# Substitutions in a minibinder against a DUF6916 domain-containing protein

The target was a DUF6916 domain-containing protein from Pseudomonadota.

Target sequence: MTVPTHAALLAAIGQPFVLSTPDGRSVQARLAAAPDGIPMDETYVCYSAIFELPEGVRLPQEVFRITAPNGDAWDLLATPTRPEGVHAMMTAVMHCLRSPIPAEQAGEPHRIT

Starting binder sequence: QINFEFEFKKFSTKQFEKVLKNQFGVKSKKDKKKFYKHMKKEYKKFFGDDDDDDDDEEFEKFVKKTQKPFLKILFYKLNFQ

Co-folded model of the target and the binder:
Amino acid sequence: MTVPTHAALLAAIGQPFVLSTPDGRSVQARLAAAPDGIPMDETYVCYSAIFELPEGVRLPQEVFRITAPNGDAWDLLATPTRPEGVHAMMTAVMHCLRSPIPAEQAGEPHRIT
Amino acid sequence: QINFEFEFKKFSTKQFEKVLKNQFGVKSKKDKKKFYKHMKKEYKKFFGDDDDDDDDEEFEKFVKKTQKPFLKILFYKLNFQ
């Protein structure tokens, strides 16, 4: 899995994630939101993960290893975006093909999952 | 006018292509071209230029070389939520 699913992000709003740089620094950040974005066409979905950094912490744009509370991790480009009060915010945008599954409507005779 | 003062990390062509593939889901040449056209459209919304719907391939080359418009579009898509 090269990116987190939107469903996984929505379920994890409020939870602590770890943003790690290639040089070994790590920062814990709270997943504040996972809003929809505008995909290039209807075969794609676009969404974001907005991470709240601790007060006084700032990070540059970078490809971070982002680790979820359950241990899942991804390498994601994240960019500083509009701060929220005293908190700097880091945002990663995902743009991926729409999953053809869930198979609740799939005509596949085999399996559904 | 929009002013990006934060430091850009410039990626190698290989790294940038990897980000396009893995994070933005575009692999084929056709999908990359479509994605760059989408980025250009979003870029024009935020920067207000009436310029040049004329050549999406030229925008694609610029993005590959400098990455700056891509980063600006990303920044503004997220700040205008």

All structures and binding outcomes described here were computed, not measured in experiments.

## Asp51 to Leu

Changing binder Asp51 to Leu was predicted to give a tighter binder than the starting design. Neither side chain at this loop position held a steady contact with the target. The binder shifted its pose, but no direct interaction explained the gain. This variant became the reference, the best design so far, on which substitutions were tested until another surpassed it.

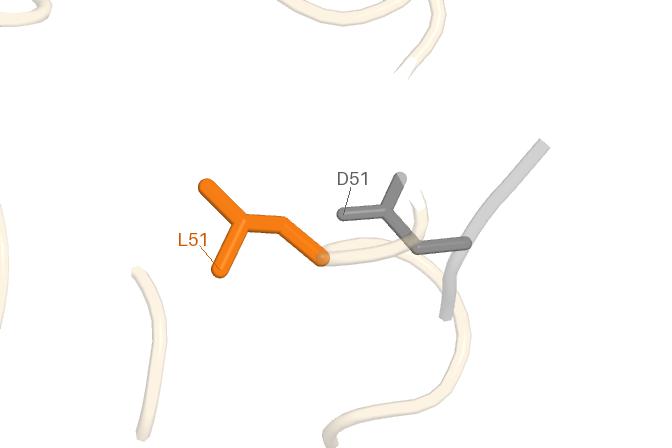
Asp51 to Leu, with the old side chain in gray and the new in orange; target residues, blue in other close-ups, are too distant to appear. Dashes in these pictures mark polar contacts in a single prediction; some don't hold up in repeat predictions, and the text doesn't count them.

## Phe24 to Ile, Gly25 to Leu, Asp31 to Val and His38 to Leu

The variant with these four substitutions was predicted to perform far worse than the reference and was discarded. In the reference, binder Phe24 rested against target Val93 and His95, and the backbones of binder Phe24 and Gly25 hydrogen-bonded to that histidine. Binder Asp31 bonded to target Tyr44, and binder His38 lay against target Met40.

The variant could not be placed reliably on the target. Replacing the small, flexible glycine may have disturbed the backbone pairing, but no single cause was isolated.

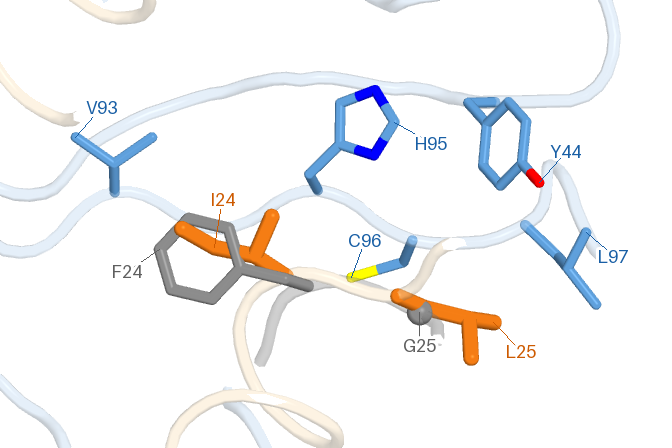
Gly25 to Leu and Phe24 to Ile, with target Tyr44, Val93, His95 and Leu97.

## Phe11 to Leu, Asp31 to Leu, Asp49 to Glu and Leu71 to Asn

In the model, this combination appeared to leave binding no better or worse, and it was not kept. Binder Leu11 retained the phenylalanine's contact with target Leu77 but no longer reached target Glu62 or Val63. Binder Leu31 could not hydrogen-bond to target Tyr44, binder Asn71 only grazed target Gln61, and position 49 stayed out of contact. New contacts from binder Phe8 and Lys9 to target Gln61 may have offset the losses in the shifted pose.

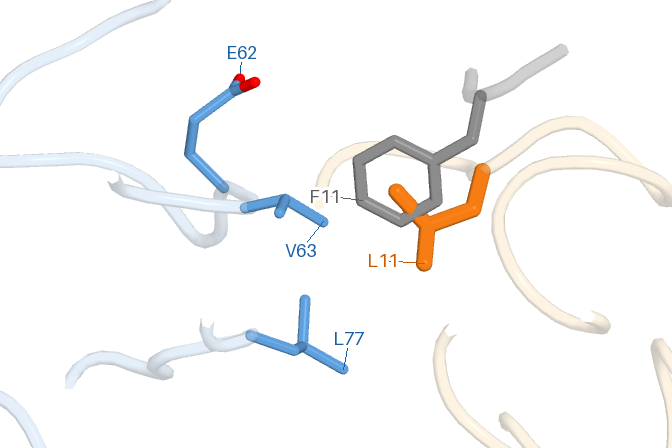
Phe11 to Leu, with target Glu62, Val63 and Leu77.

## Leu74 to Ala

Leu74 to Ala gave a looser predicted binder than the reference and was dropped. The leucine, in the binder's fourth helix, had packed against Leu77 on a target strand. Alanine made no lasting contact, and binder Leu78 left target Thr81 as the pose moved. A methyl group was probably too short to maintain this hydrophobic packing.

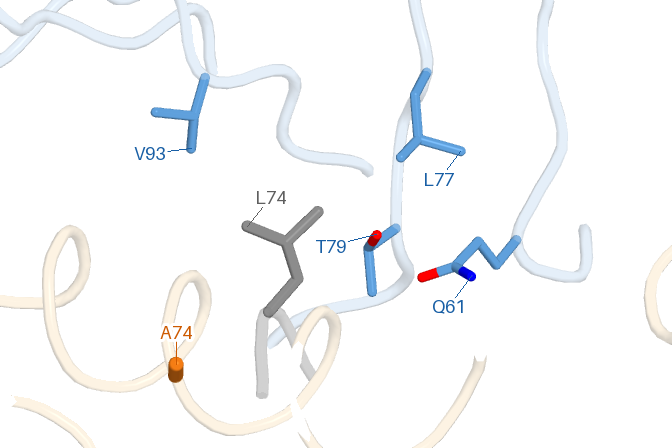
Leu74 to Ala, with target Gln61, Leu77, Thr79 and Val93.

## Gln23 to Leu, Lys27 to Phe, Asp31 to Val and Phe70 to Asn

Against the target, this four-substitution variant performed far worse than the reference in the predictions and was rejected. Binder Gln23, in the first helix, had hydrogen-bonded to the backbone of target Leu77 and Val93 and paired its own backbone with target His95. Binder Lys27 and Phe70 had contacted target Leu97 and Leu77, respectively.

No dependable pose emerged for the variant. Leucine lacks the amide with which glutamine bridged two target strands, a plausible cause, although the other three substitutions may have contributed.

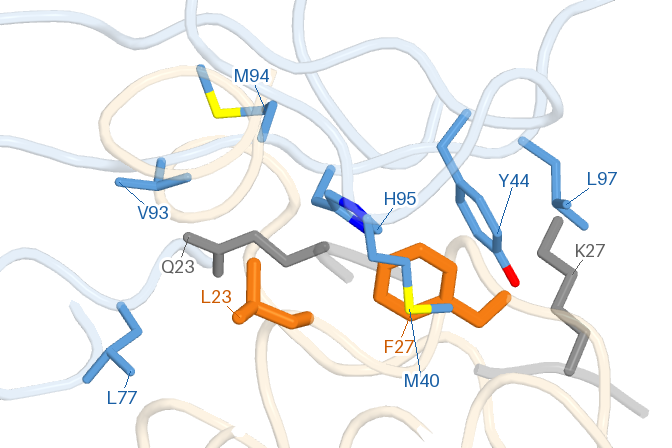
Gln23 to Leu and Lys27 to Phe, overlaid on the earlier pose, with target Leu77, Val93, His95 and Leu97.

## Phe11 to Leu, His38 to Phe and Phe75 to Tyr

In the model, these three substitutions appeared to leave the binder better at binding the target, and all entered the new reference. Binder Phe75 had only rested on target Thr79. In the shifted pose, binder Tyr75 hydrogen-bonded to target Thr79 and the backbone of target Thr91, while packing against both and target Val93. Binder Phe38 kept the contact with target Met40, whereas binder Leu11 only brushed the target.

A ring tipped with a hydroxyl suits a surface of threonines and valine, but this variant did not separate the tyrosine's contribution from the others.

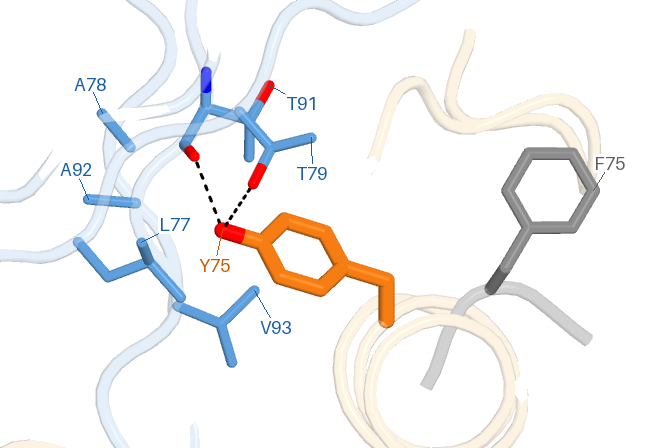
Phe75 to Tyr, with target Leu77, Thr79, Thr91 and Val93.

## Gly25 to Thr, Lys34 to Asn and Leu78 to Tyr

Together, these substitutions were predicted to loosen binding relative to the reference and were not retained. Binder Lys34 had formed a salt bridge with target Asp41 and a hydrogen bond with target Thr43; the shorter, neutral asparagine made neither. Binder Tyr78 lay on target Val93 but gave up the leucine's backbone bond to target Ile38, while binder Thr25 still bonded to target His95. The lost charge pair may have mattered, but its effect was not isolated.

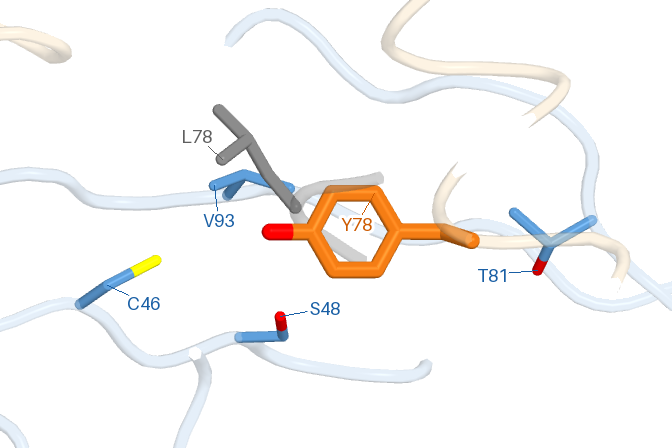
Leu78 to Tyr, with target Cys46, Ser48, Thr81 and Val93.

## Lys77 to Met

The Lys77 to Met variant was computed to perform worse than the reference and was set aside. The binder's lysine had only skimmed target Ile38, and methionine made no steady contact, so local interactions explained little. The cost may have been indirect, since the pose shifted and binder Tyr75 lost both hydrogen bonds.

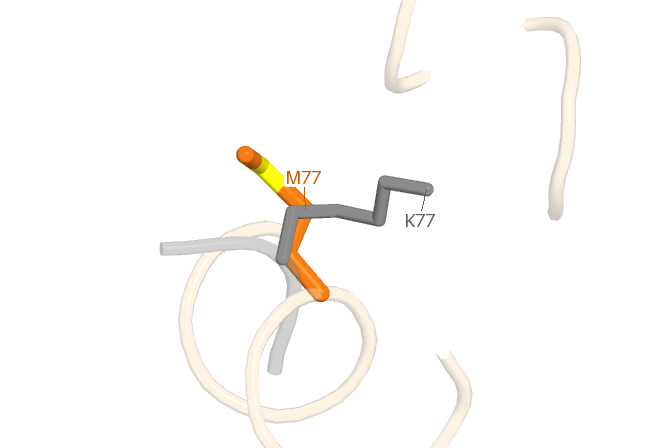
Lys77 to Met, with no target residue near enough to be drawn.

## Glu7 to Gln

In the model, Glu7 to Gln appeared to leave binding unchanged, and the reference stood. The glutamate, in a binder loop, had lightly touched target Gln61. Glutamine formed a backbone-to-backbone hydrogen bond with that residue and packed against target Pro80, but these added contacts brought no evident benefit.

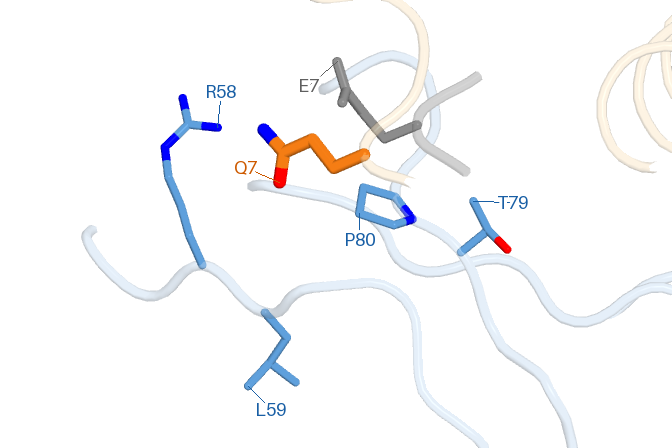
Glu7 to Gln, with target Arg58, Leu59, Thr79 and Pro80.

## Tyr75 to Gln

Tyr75 to Gln was predicted to make a looser binder than the reference and was not adopted. The tyrosine's hydrogen bonds and its packing across target Thr79, Thr91 and Val93 disappeared, leaving glutamine in marginal contact with target Pro80. A flexible polar side chain apparently could not replace a rigid ring that both covered the strand surface and positioned a hydroxyl.

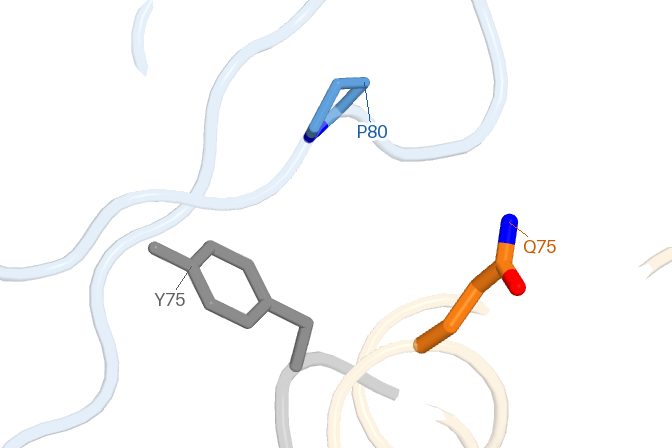
Tyr75 to Gln, with target Pro80.

## Phe6 to His, Glu7 to Gly, Lys10 to Thr and Asn79 to Tyr

The variant carrying all four substitutions performed worse than the reference in the model and was discarded. Binder His6 lost the phenylalanine's packing against target Thr79, and binder Gly7 and Thr10 held no contacts. Binder Asn79 had hydrogen-bonded to target Ser48 and touched target Val93; the bulkier tyrosine lay against target Thr81 and Arg82 instead. The losses at either position 6 or 79 could have contributed, as could added loop flexibility from glycine.

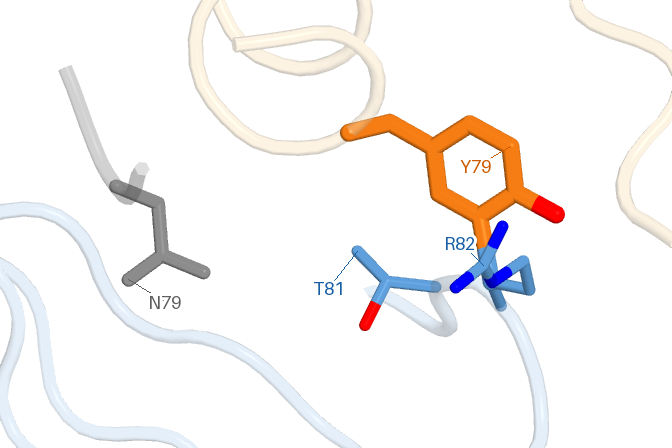
Asn79 to Tyr, with target Thr81 and Arg82.

## Leu11 to Phe

Reverting Leu11 to Phe appeared to leave modelled binding no better or worse, so leucine stayed. The larger ring restored packing against target Glu62, Val63 and Leu77, but the pose moved and binder Tyr75 lost its two hydrogen bonds. These effects may have cancelled. The result suggested that position 11 had contributed little to the earlier three-substitution gain.

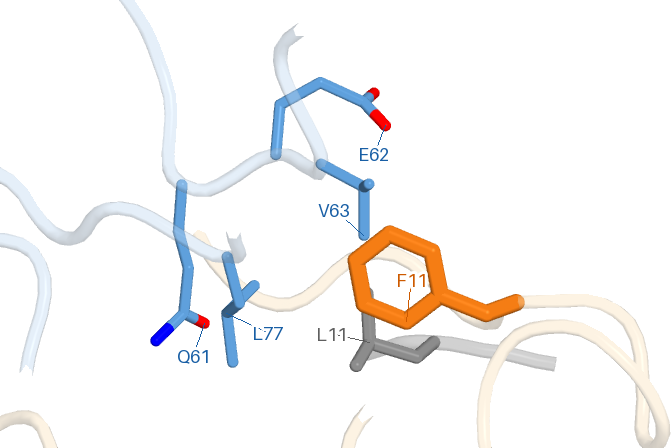
Leu11 to Phe, with target Gln61, Glu62, Val63 and Leu77.

## Glu7 to Ile

Glu7 to Ile was predicted to make binding neither tighter nor looser than in the reference and was not kept. Like glutamate, isoleucine merely grazed target Gln61, adding only faint contacts with target Thr79 and Pro80. With charged, neutral polar and hydrophobic residues all faring alike, this side chain seemed to matter little.

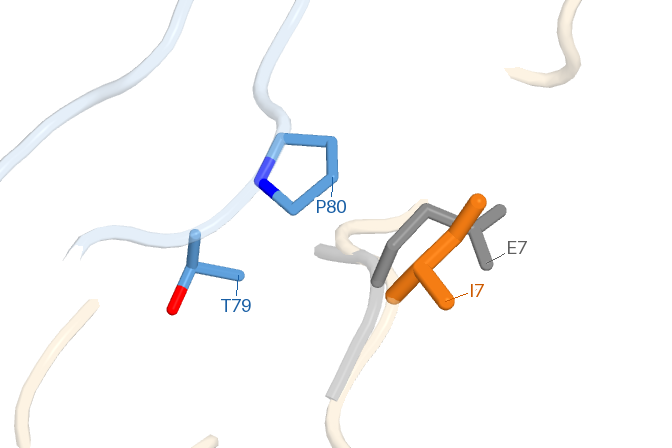
Glu7 to Ile, with target Thr79 and Pro80.

## Asn3 to Pro, Glu7 to Gln, Lys32 to Arg and Leu78 to Ala

Against the target, this combined variant was predicted to perform better than the reference and replaced it. Binder Leu78 had contacted target Pro39 and His95, whereas alanine sat against target Val93, and the backbone bond to target Ile38 passed from binder position 78 to Lys77. Binder Gln7 formed a backbone bond with target Pro80. Binder Pro3 remained peripheral, and Arg32 had no steady target contact.

The small alanine may have let the fourth helix settle more favorably. Glu7 to Gln had been neutral alone, but the other substitutions were not tested separately.

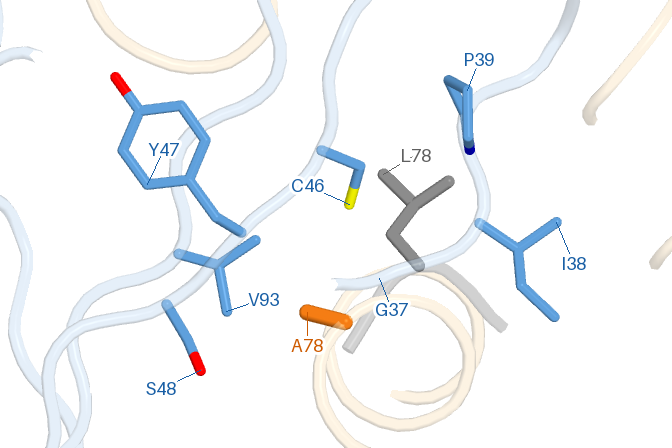
Leu78 to Ala, with target Ile38, Pro39, Cys46, Ser48 and Val93.

## Gln15 to Glu

In the model, Gln15 to Glu appeared to leave the binder worse at binding the target, so glutamine was retained. Both residues, in the first helix, made only slight contact with target Val63, and the contacts did not explain the decline. A negative charge may have been unfavorable beside that hydrophobic residue and the adjacent target Glu62.

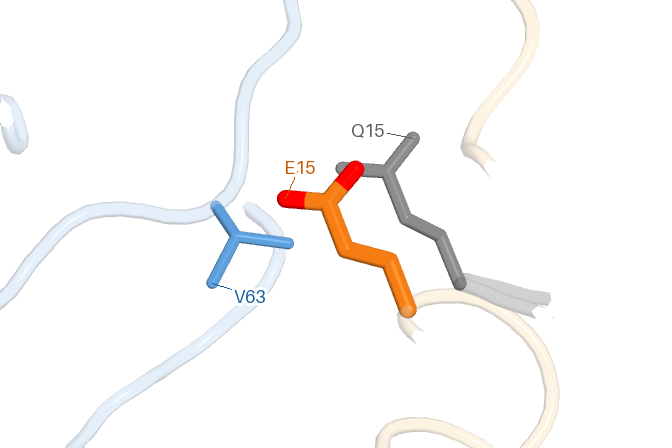
Gln15 to Glu, with target Val63.

## Leu74 to Ser, Lys77 to Gln and Phe80 to Leu

These three substitutions were predicted to make a far looser binder than the reference and were rejected. Binder Gln77 lost the backbone bond to target Ile38, and binder Leu80 lost the phenylalanine's light contact with the same residue. Binder Ser74, like the leucine before it, only brushed target Val93. Elsewhere, binder Phe6 and Tyr75 lost interactions with target Thr79. Earlier single substitutions at binder positions 74 and 77 had also been unfavorable, suggesting that this stretch helped seat the fourth helix.

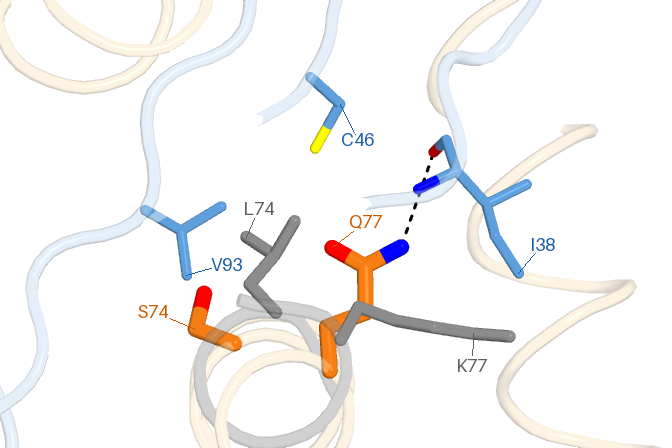
Lys77 to Gln and Leu74 to Ser, with target Ile38, Cys46 and Val93.

## The final design and the target's preferences

The best design overall carried Asn3 to Pro, Glu7 to Gln, Phe11 to Leu, Lys32 to Arg, His38 to Phe, Asp51 to Leu, Phe75 to Tyr and Leu78 to Ala. It was predicted to bind far better than the starting design, with a confidently modelled interface.

Final binder sequence: QIPFEFQFKKLSTKQFEKVLKNQFGVKSKKDRKKFYKFMKKEYKKFFGDDLDDDDDEEFEKFVKKTQKPFLKILYYKANFQ

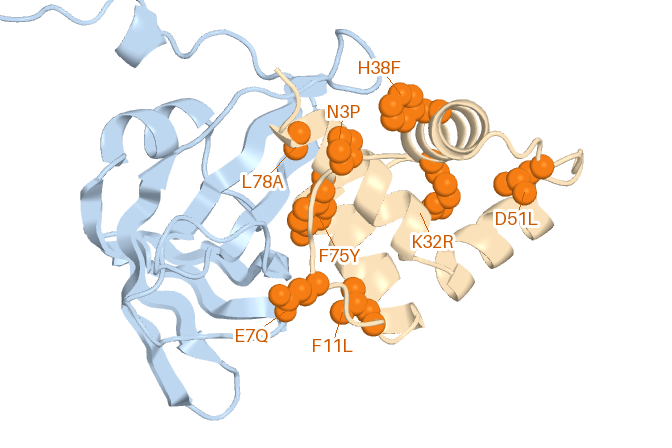
The final complex, with the target in pale blue, the binder in pale orange and side chains that differ from the start as orange spheres.

The predictions favored a binder that combined hydrophobic packing with hydrogen bonds to the target's strands. Binder Gln23, Phe24 and Gly25 supplied an amide, a ring and backbone bonds to target Leu77, Val93 and His95. At binder position 75, tyrosine suited target Thr79 and Thr91. Around target Met40, Asp41 and Tyr44, the favored design placed aromatic residues at binder positions 35 and 38, a positive lysine at 34 and an aspartate at 31. Its fourth helix kept Leu74, Lys77 and the polar Asn79 alongside a small Ala78. Binder position 7 was permissive, and position 11 accepted leucine or phenylalanine.

The predictions disfavored alanine at binder position 74, glutamine at 75, methionine at 77 and glutamate at 15. Less certainly, because the evidence came from combined substitutions, they also argued against replacing binder Gln23, Phe24, Gly25, Lys34 or Asn79.